# A nanobody against an archaeal AsnC/Lrp ligand-binding domain protein

Target, an archaeal transcription regulator with an AsnC/Lrp ligand-binding domain: MHETFVLINCDLGKEEQIVKSLQEIEYVKEVQATHGVYDVVAKLETKTEKELTDIVRQKILGLGPVHSVLTLFAQ

Starting nanobody (VHH): EVQLVESGGGLVQPGGSLTLSCAASGFTFSISLMAWYRQAPGKKRELVAYILDDGSTYYMKSVKGRFTISRDNAKNSVYLQMNSLRAEDTAVYYCAAATPGADELYWGQGTLVTVSS

Predicted complex (target, then binder):
Amino acid sequence: MHETFVLINCDLGKEEQIVKSLQEIEYVKEVQATHGVYDVVAKLETKTEKELTDIVRQKILGLGPVHSVLTLFAQ
Amino acid sequence: EVQLVESGGGLVQPGGSLTLSCAASGFTFSISLMAWYRQAPGKKRELVAYILDDGSTYYMKSVKGRFTISRDNAKNSVYLQMNSLRAEDTAVYYCAAATPGADELYWGQGTLVTVSS
């Protein structure tokens, strides 16, 4: 299992909407709103790096209020 | 220009301790994510720890309880205190940073840590 984190910036006031949406994604294990410069932090666990990039590209970046996603895996 | 300069690497015996430092410049340090990664010979670079602007931290499972990441915004520096070092901690350690809204990391040049008897 590969563990990684994604850091998300979103529209002001949409943090809880993003948290709820991410909680529906099977590989997302922990999600929480933050009070710093990043708005939401999610922990993902996947079997491969490809699954991780597919989830970010297909399920997270497509959420309407999401402005940016930073992933903390190598490359 | 963004610069991340690591220091503090070296040769240490198993069970020993080292402190890595990373001096940052060319971006607003206090609002940035700072992280340490490492790359062992023949392996991919992996996340060791991160620290957010609000002080929240994360550690990979194999180092949790042994390593501590910290930041000093007044000195534009991030640190990695490594205790109870093991042979498997041998790697080049890289400082990394992301400014708010970035989708990529900035990287330092790395500092070598060798844990050997």

The site is a largely hydrophobic strand surface bordered by loops. The target's strands supply Phe5, Leu7, Val41 and Leu70, one loop spans Thr34 to Tyr38, and the tail runs from Leu72 to Gln75. In the starting design, the binder's CDR2 lies against target Phe5, Leu7 and the loop. CDR1 reaches Leu7, Val37, Tyr38 and Leu72, CDR3 meets Val37 and Leu70, and the framework rests against the tail.

Numbering is sequential along each chain and follows no antibody scheme. All structures and effects described here are computational predictions, and no binding has been measured.

## The CDR3 and CDR2 loops

The first variant combines Asp54Asn in CDR2 with Ala98Trp in CDR3, and predicted affinity decreases. Binder Asp54 only grazes target His35 and Gly36, while Ala98 sits against target Leu70. After the swaps, the complex cannot be placed reliably. Tryptophan may be too large for the space alanine occupies, but the two swaps cannot be judged separately. The starting design remains the running best.

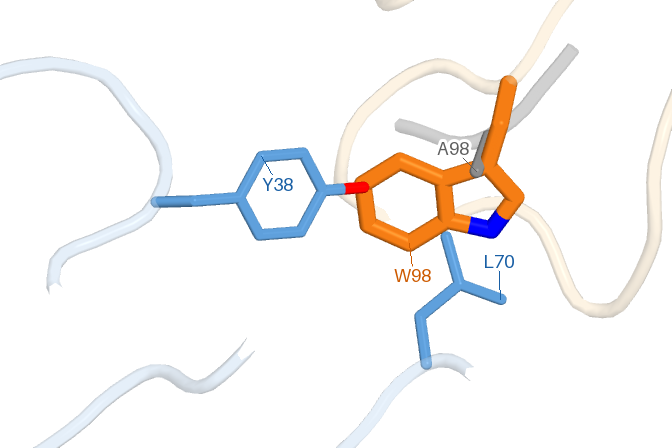
Ala98Trp beside target Tyr38 and Leu70, with the old side chain in gray, the new one in orange and target residues in blue. Here and below, any dashes link polar atoms that lie close in one sampled model; only those that persist from model to model count as bonds in the text.

Leu52Val with Asp53Gly, both in CDR2, scores below the running best. Originally, binder Leu52 contacts target Leu7, and Asp53 lies against target Gly36 and Val37, hydrogen bonding to the Val37 backbone. The variant has no dependable binding mode. Both side chains shrink and glycine adds flexibility, which may loosen CDR2's hold.

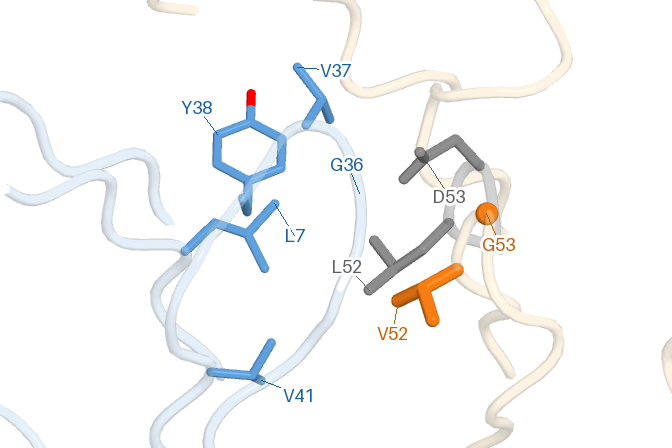
Leu52Val and Asp53Gly with target Leu7, Gly36, Val37, Tyr38 and Val41.

In CDR3, Thr99Val and Glu104Asp leave predicted affinity about the same and are not kept. Before and after, these positions merely brush target Tyr38 and Leu70, respectively. Elsewhere, binder Tyr37 gains contact with target Phe73, and binder Leu47 with Phe5. However, binder Leu33 leaves target Tyr38, and Lys44 loses its salt bridge to target Glu49. These shifts may offset each other.

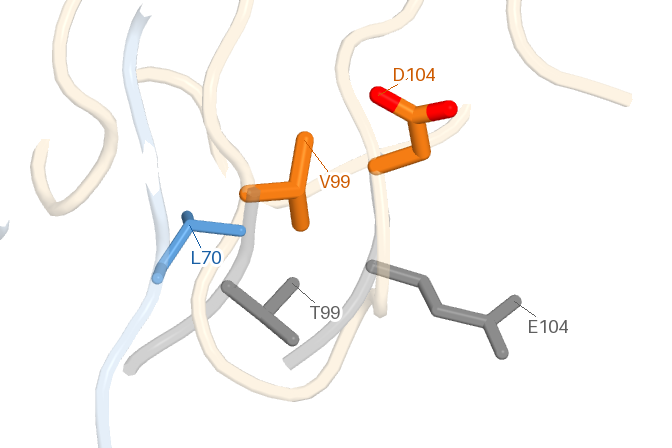
Thr99Val and Glu104Asp near target Leu70.

Pairing Leu52Phe with Asp54Ser is expected to reduce affinity. The swaps replace the leucine that meets target Leu7 and the aspartate that skims the target loop, and no convincing complex emerges. A rigid ring may fit poorly at position 52, although the serine could contribute too.

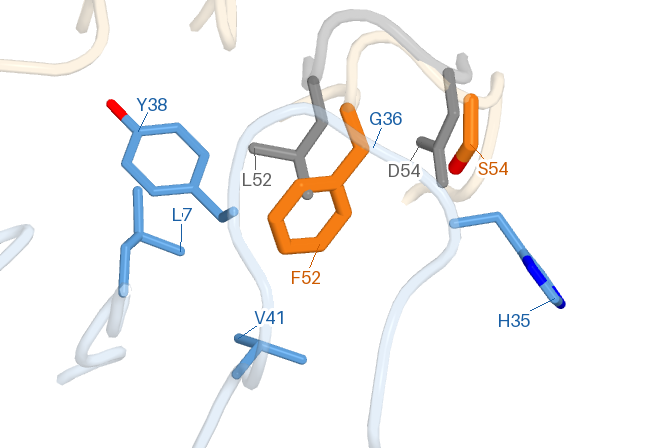
Leu52Phe and Asp54Ser with target Leu7, His35, Gly36, Tyr38 and Val41.

## The strand surface and its neighbours

With Tyr50Trp and Asp53Glu in CDR2, predicted affinity increases. Binder Tyr50 covers target Phe5 and Leu72, and the larger tryptophan also reaches Leu7 and Val41. Glu53 preserves the hydrogen bond to the target's Val37 backbone. In the framework, Met60 now meets target Phe5 and Lys61 meets target Glu3, though it also approaches the like-charged target Lys43. Broader hydrophobic coverage is a plausible cause, but neither swap is isolated. This variant becomes the running best.

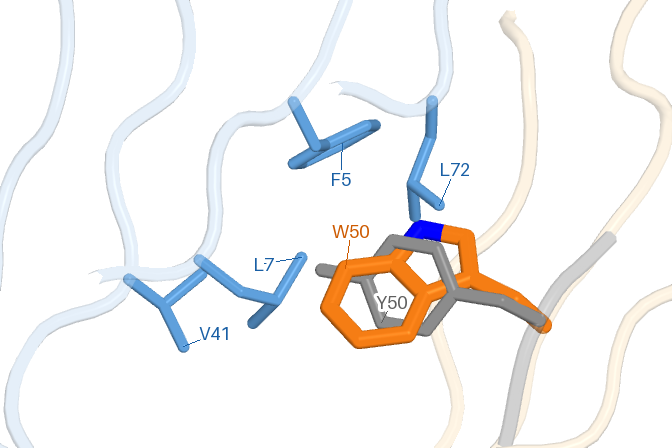
Tyr50Trp with target Phe5, Leu7, Val41 and Leu72.

Ile31Val in CDR1, together with Leu52His, scores far below that design. In the running best, binder Ile31 lightly touches target Val37, and Leu52 now rests on target Tyr38. The variant finds no reliable placement. Putting a polar ring into these mostly hydrophobic surroundings may be the greater disturbance.

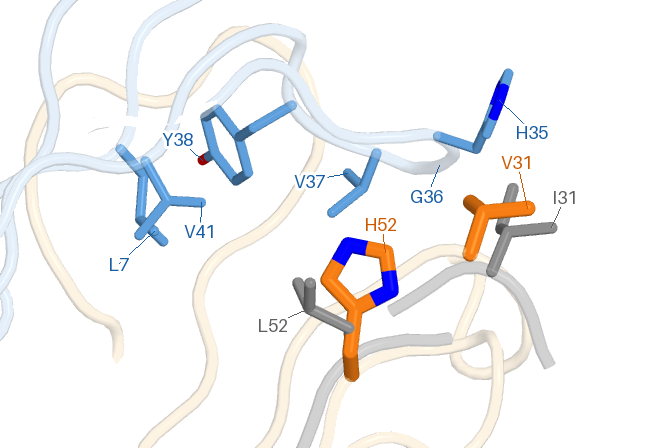
Ile31Val and Leu52His with target Leu7, Val41 and the loop from His35 to Tyr38.

Trp50Val plus the CDR3 swap Leu105Tyr scores about level, so the running best stands. Valine retains target Leu72 but gives up Phe5, Leu7 and Val41. Tyrosine keeps Leu105's contact with target Leu72 and adds Gln75. Either the tyrosine compensates, or tryptophan's broad coverage is worth less than it appears.

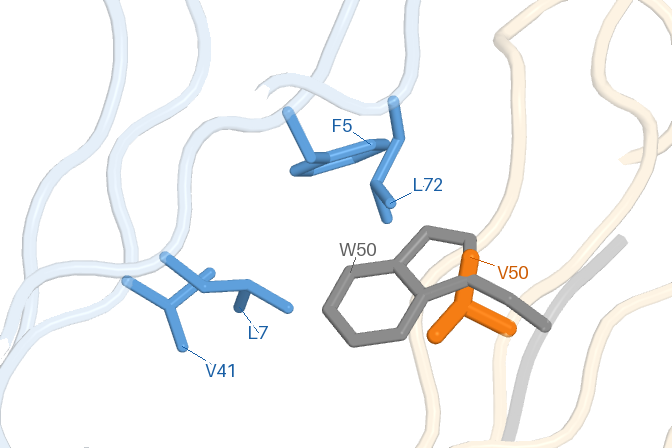
Trp50Val with target Phe5, Leu7, Val41 and Leu72.

Tyr58Asp in CDR2 and Ala102Val in CDR3 are together expected to hurt greatly. Position 58 still touches target Phe5, but now puts a negative charge near target Glu30. Position 102 loses its faint contact with target Leu70. Binder Trp50 also leaves target Leu7, and Met60 leaves target Glu3 and Phe5. Charge repulsion and loss of the aromatic ring are likely contributors.

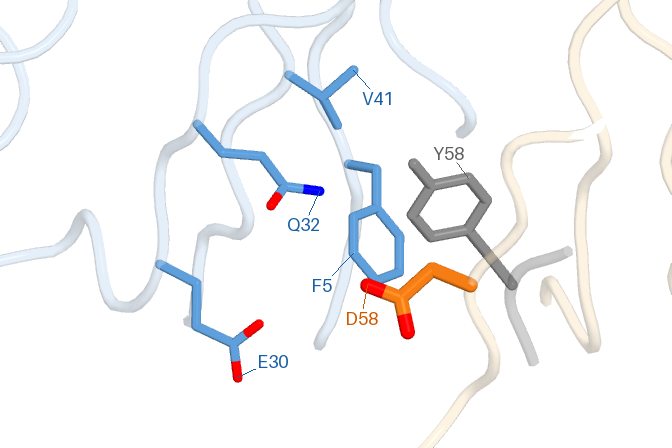
Tyr58Asp with target Phe5, Glu30, Gln32 and Val41.

Glu53Phe with Ala102Met sharply decreases predicted affinity. Binder Glu53 hydrogen bonds to the target's Val37 backbone, whereas Ala102 only skims target Leu70. A phenylalanine side chain cannot make that bond, which may matter, but the resulting complex is too uncertain to inspect.

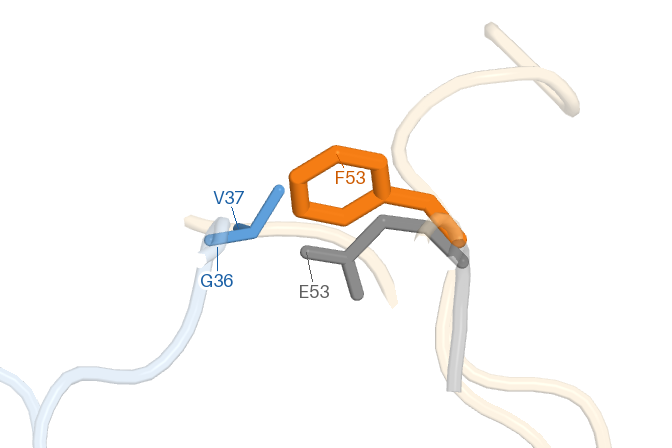
Glu53Phe beside target Gly36 and Val37.

Trp50Leu alone is expected to enhance affinity greatly, and it gives the new running best. Leucine holds target Phe5 and Leu72 while releasing Leu7 and Val41, and binder Lys44 gains contact with target Ala74 and Gln75. Touching more residues is therefore not always better. Leucine may let the whole nanobody settle more comfortably than tryptophan does, while still reaching Phe5, which valine misses.

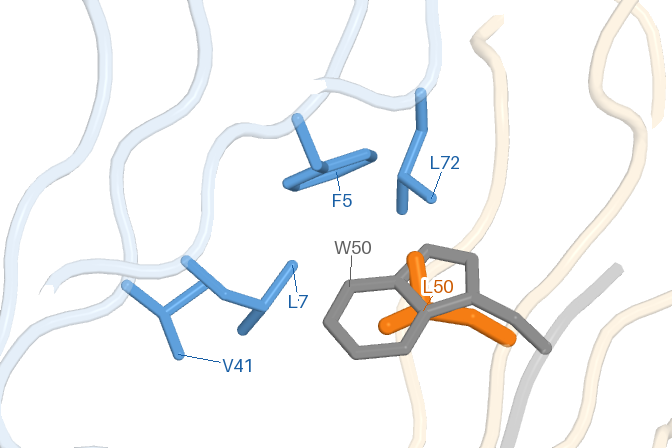
Trp50Leu with target Phe5, Leu7, Val41 and Leu72.

## Around the target loop and the interface rim

Combining Leu33Thr in CDR1 with Leu52Tyr brings a large decrease in predicted affinity. In the running best, binder Leu33 lies against target Leu7 and Tyr38, while Leu52 grazes target Leu7, Thr34, Tyr38 and Val41. The variant has no well-defined pose. Threonine may weaken a hydrophobic contact, and tyrosine may crowd a space with neighbours on several sides.

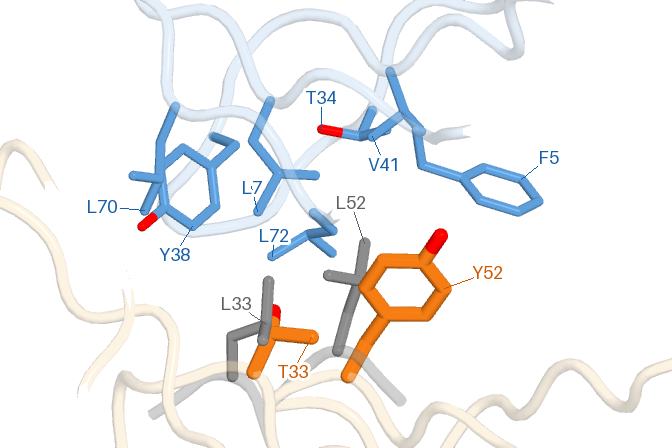
Leu33Thr and Leu52Tyr among target residues including Leu7, Thr34, Tyr38 and Val41.

The single CDR2 swap Ser56Ile makes little difference to predicted affinity and is not carried forward. Serine has no consistent partner, isoleucine just reaches target Thr34, and binder Leu52 settles against Thr34 as well. This small addition is apparently insufficient by itself.

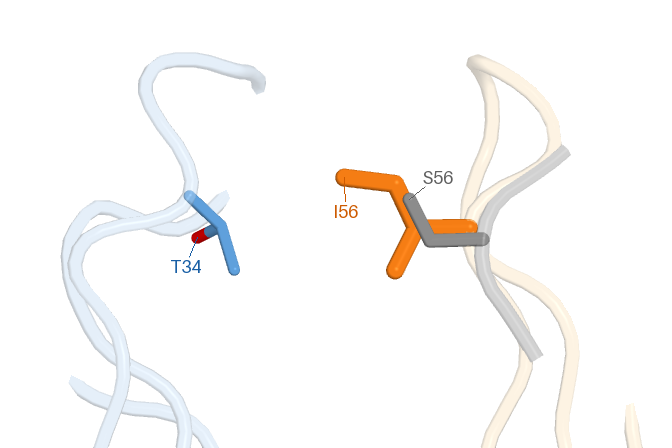
Ser56Ile beside target Thr34.

A variant carrying Glu53Ala and Tyr58Lys scores below the running best. Alanine touches target His35 in place of Gly36 and Val37, forfeiting glutamate's hydrogen bond. Lysine keeps target Phe5 and the hydrogen bond to Gln32, loses Val41, and forms a salt bridge with Glu30. Elsewhere, binder Ile31 and Arg45 gain contacts, but Leu33 leaves target Tyr38 and Leu50 leaves target Leu72. The gains, salt bridge included, seem not to repay the losses.

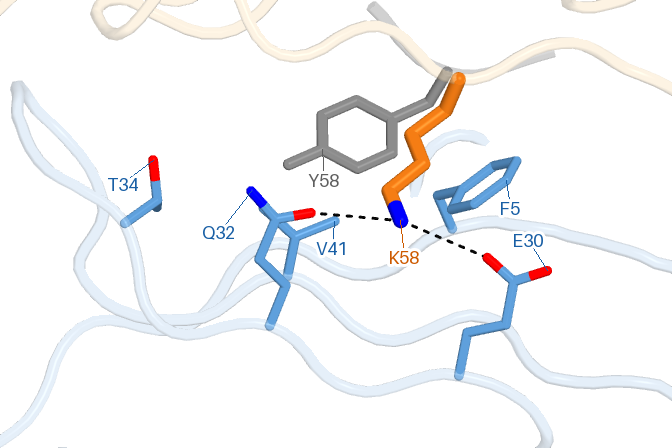
Tyr58Lys with target Phe5, Glu30, Gln32, Thr34 and Val41.

Leu52Trp with Tyr58Phe is expected to reduce affinity severely. No trustworthy complex is predicted. Phenylalanine lacks the hydroxyl that presumably links binder Tyr58 to target Gln32, and tryptophan adds bulk where leucine makes only light contacts. Every replacement of Leu52 has accompanied a loss, suggesting a strict shape requirement, though each comes with a second swap.

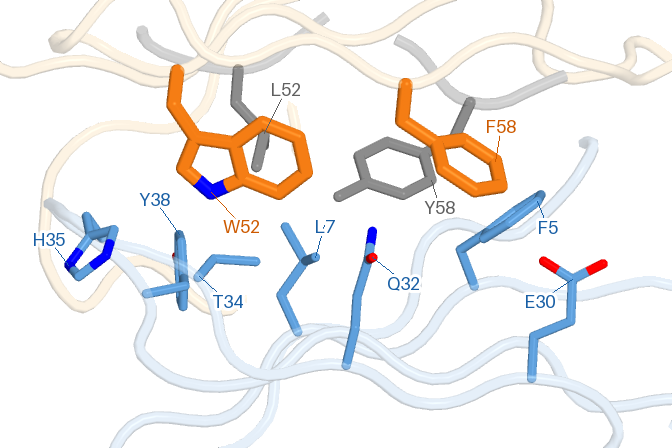
Leu52Trp and Tyr58Phe among target residues including Phe5, Leu7, Gln32 and Tyr38.

On its own, Glu104Leu in CDR3 scores far below the running best. Both side chains only brush target Leu70, and binder Lys44 loses its contact with target Gln75. The contacts do not explain so large an effect.

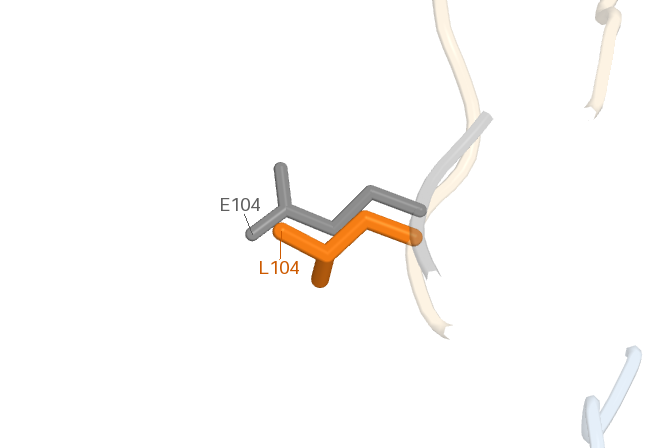
Glu104Leu, with no target residue close enough to be drawn.

When Asp54Asn accompanies Ser56Ile, predicted affinity increases, and both swaps are kept. Neither old side chain has a steady partner in the running best. Now Asn54 hydrogen bonds to the backbone of target Thr34, while binder Ile56 and Leu52 close against the same residue. Since Ser56Ile alone is neutral, Asn54 appears to make the difference, though it may need the isoleucine. Its earlier loss alongside Ala98Trp shows why a swap should not be dismissed after one pairing.

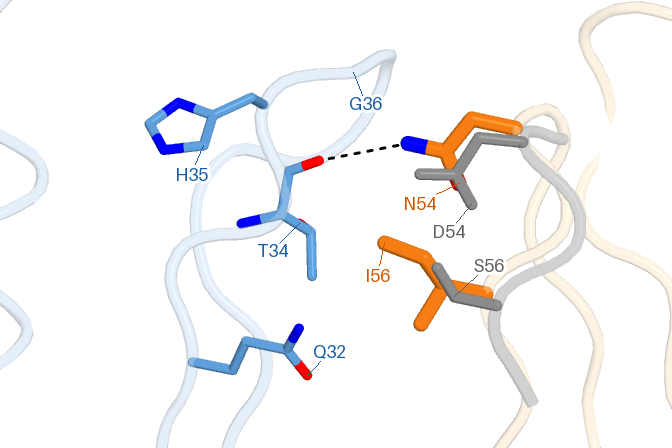
Asp54Asn and Ser56Ile with target Gln32, Thr34, His35 and Gly36.

## The whole interface

This last variant is the overall best. It carries Tyr50Leu, Asp53Glu, Asp54Asn and Ser56Ile, all in CDR2, and scores far above the start, with a confidently predicted interface.

Final nanobody: EVQLVESGGGLVQPGGSLTLSCAASGFTFSISLMAWYRQAPGKKRELVALILENGITYYMKSVKGRFTISRDNAKNSVYLQMNSLRAEDTAVYYCAAATPGADELYWGQGTLVTVSS

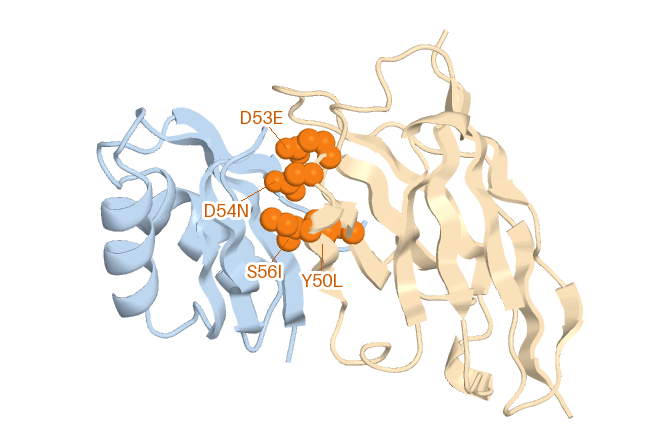
The final complex, with the target in pale blue, the binder in pale orange and side chains that differ from the start as orange spheres.

The predictions favor a binder that covers the target's strands and adjoining Leu72 with moderately sized hydrophobic side chains. Leucine at binder position 50, spanning target Phe5 and Leu72, has the clearest support. Binder Leu33 covers target Leu7 and Tyr38, and Tyr58 combines packing against target Phe5 and Val41 with a hydrogen bond to Gln32.

At the target loop, they favor polar side chains that can bond to its backbone: binder Glu53 for target Val37 and Asn54 for target Thr34, with aliphatic Leu52 and Ile56 alongside. The unchanged framework completes the interface. Its Tyr37, Lys44, Arg45, Leu47 and Trp107 hold the target's tail, Met60 rests on target Glu3 and Phe5, and Lys44 and Lys61 form salt bridges with target Glu49 and Glu45, respectively.

Single swaps argue against leucine in place of binder Glu104 and against tryptophan in place of Leu50. Paired swaps suggest, less firmly, avoiding rings or valine at 52, threonine at 33, side chains unable to hydrogen bond at 53, charge at 58 and bulk at 98.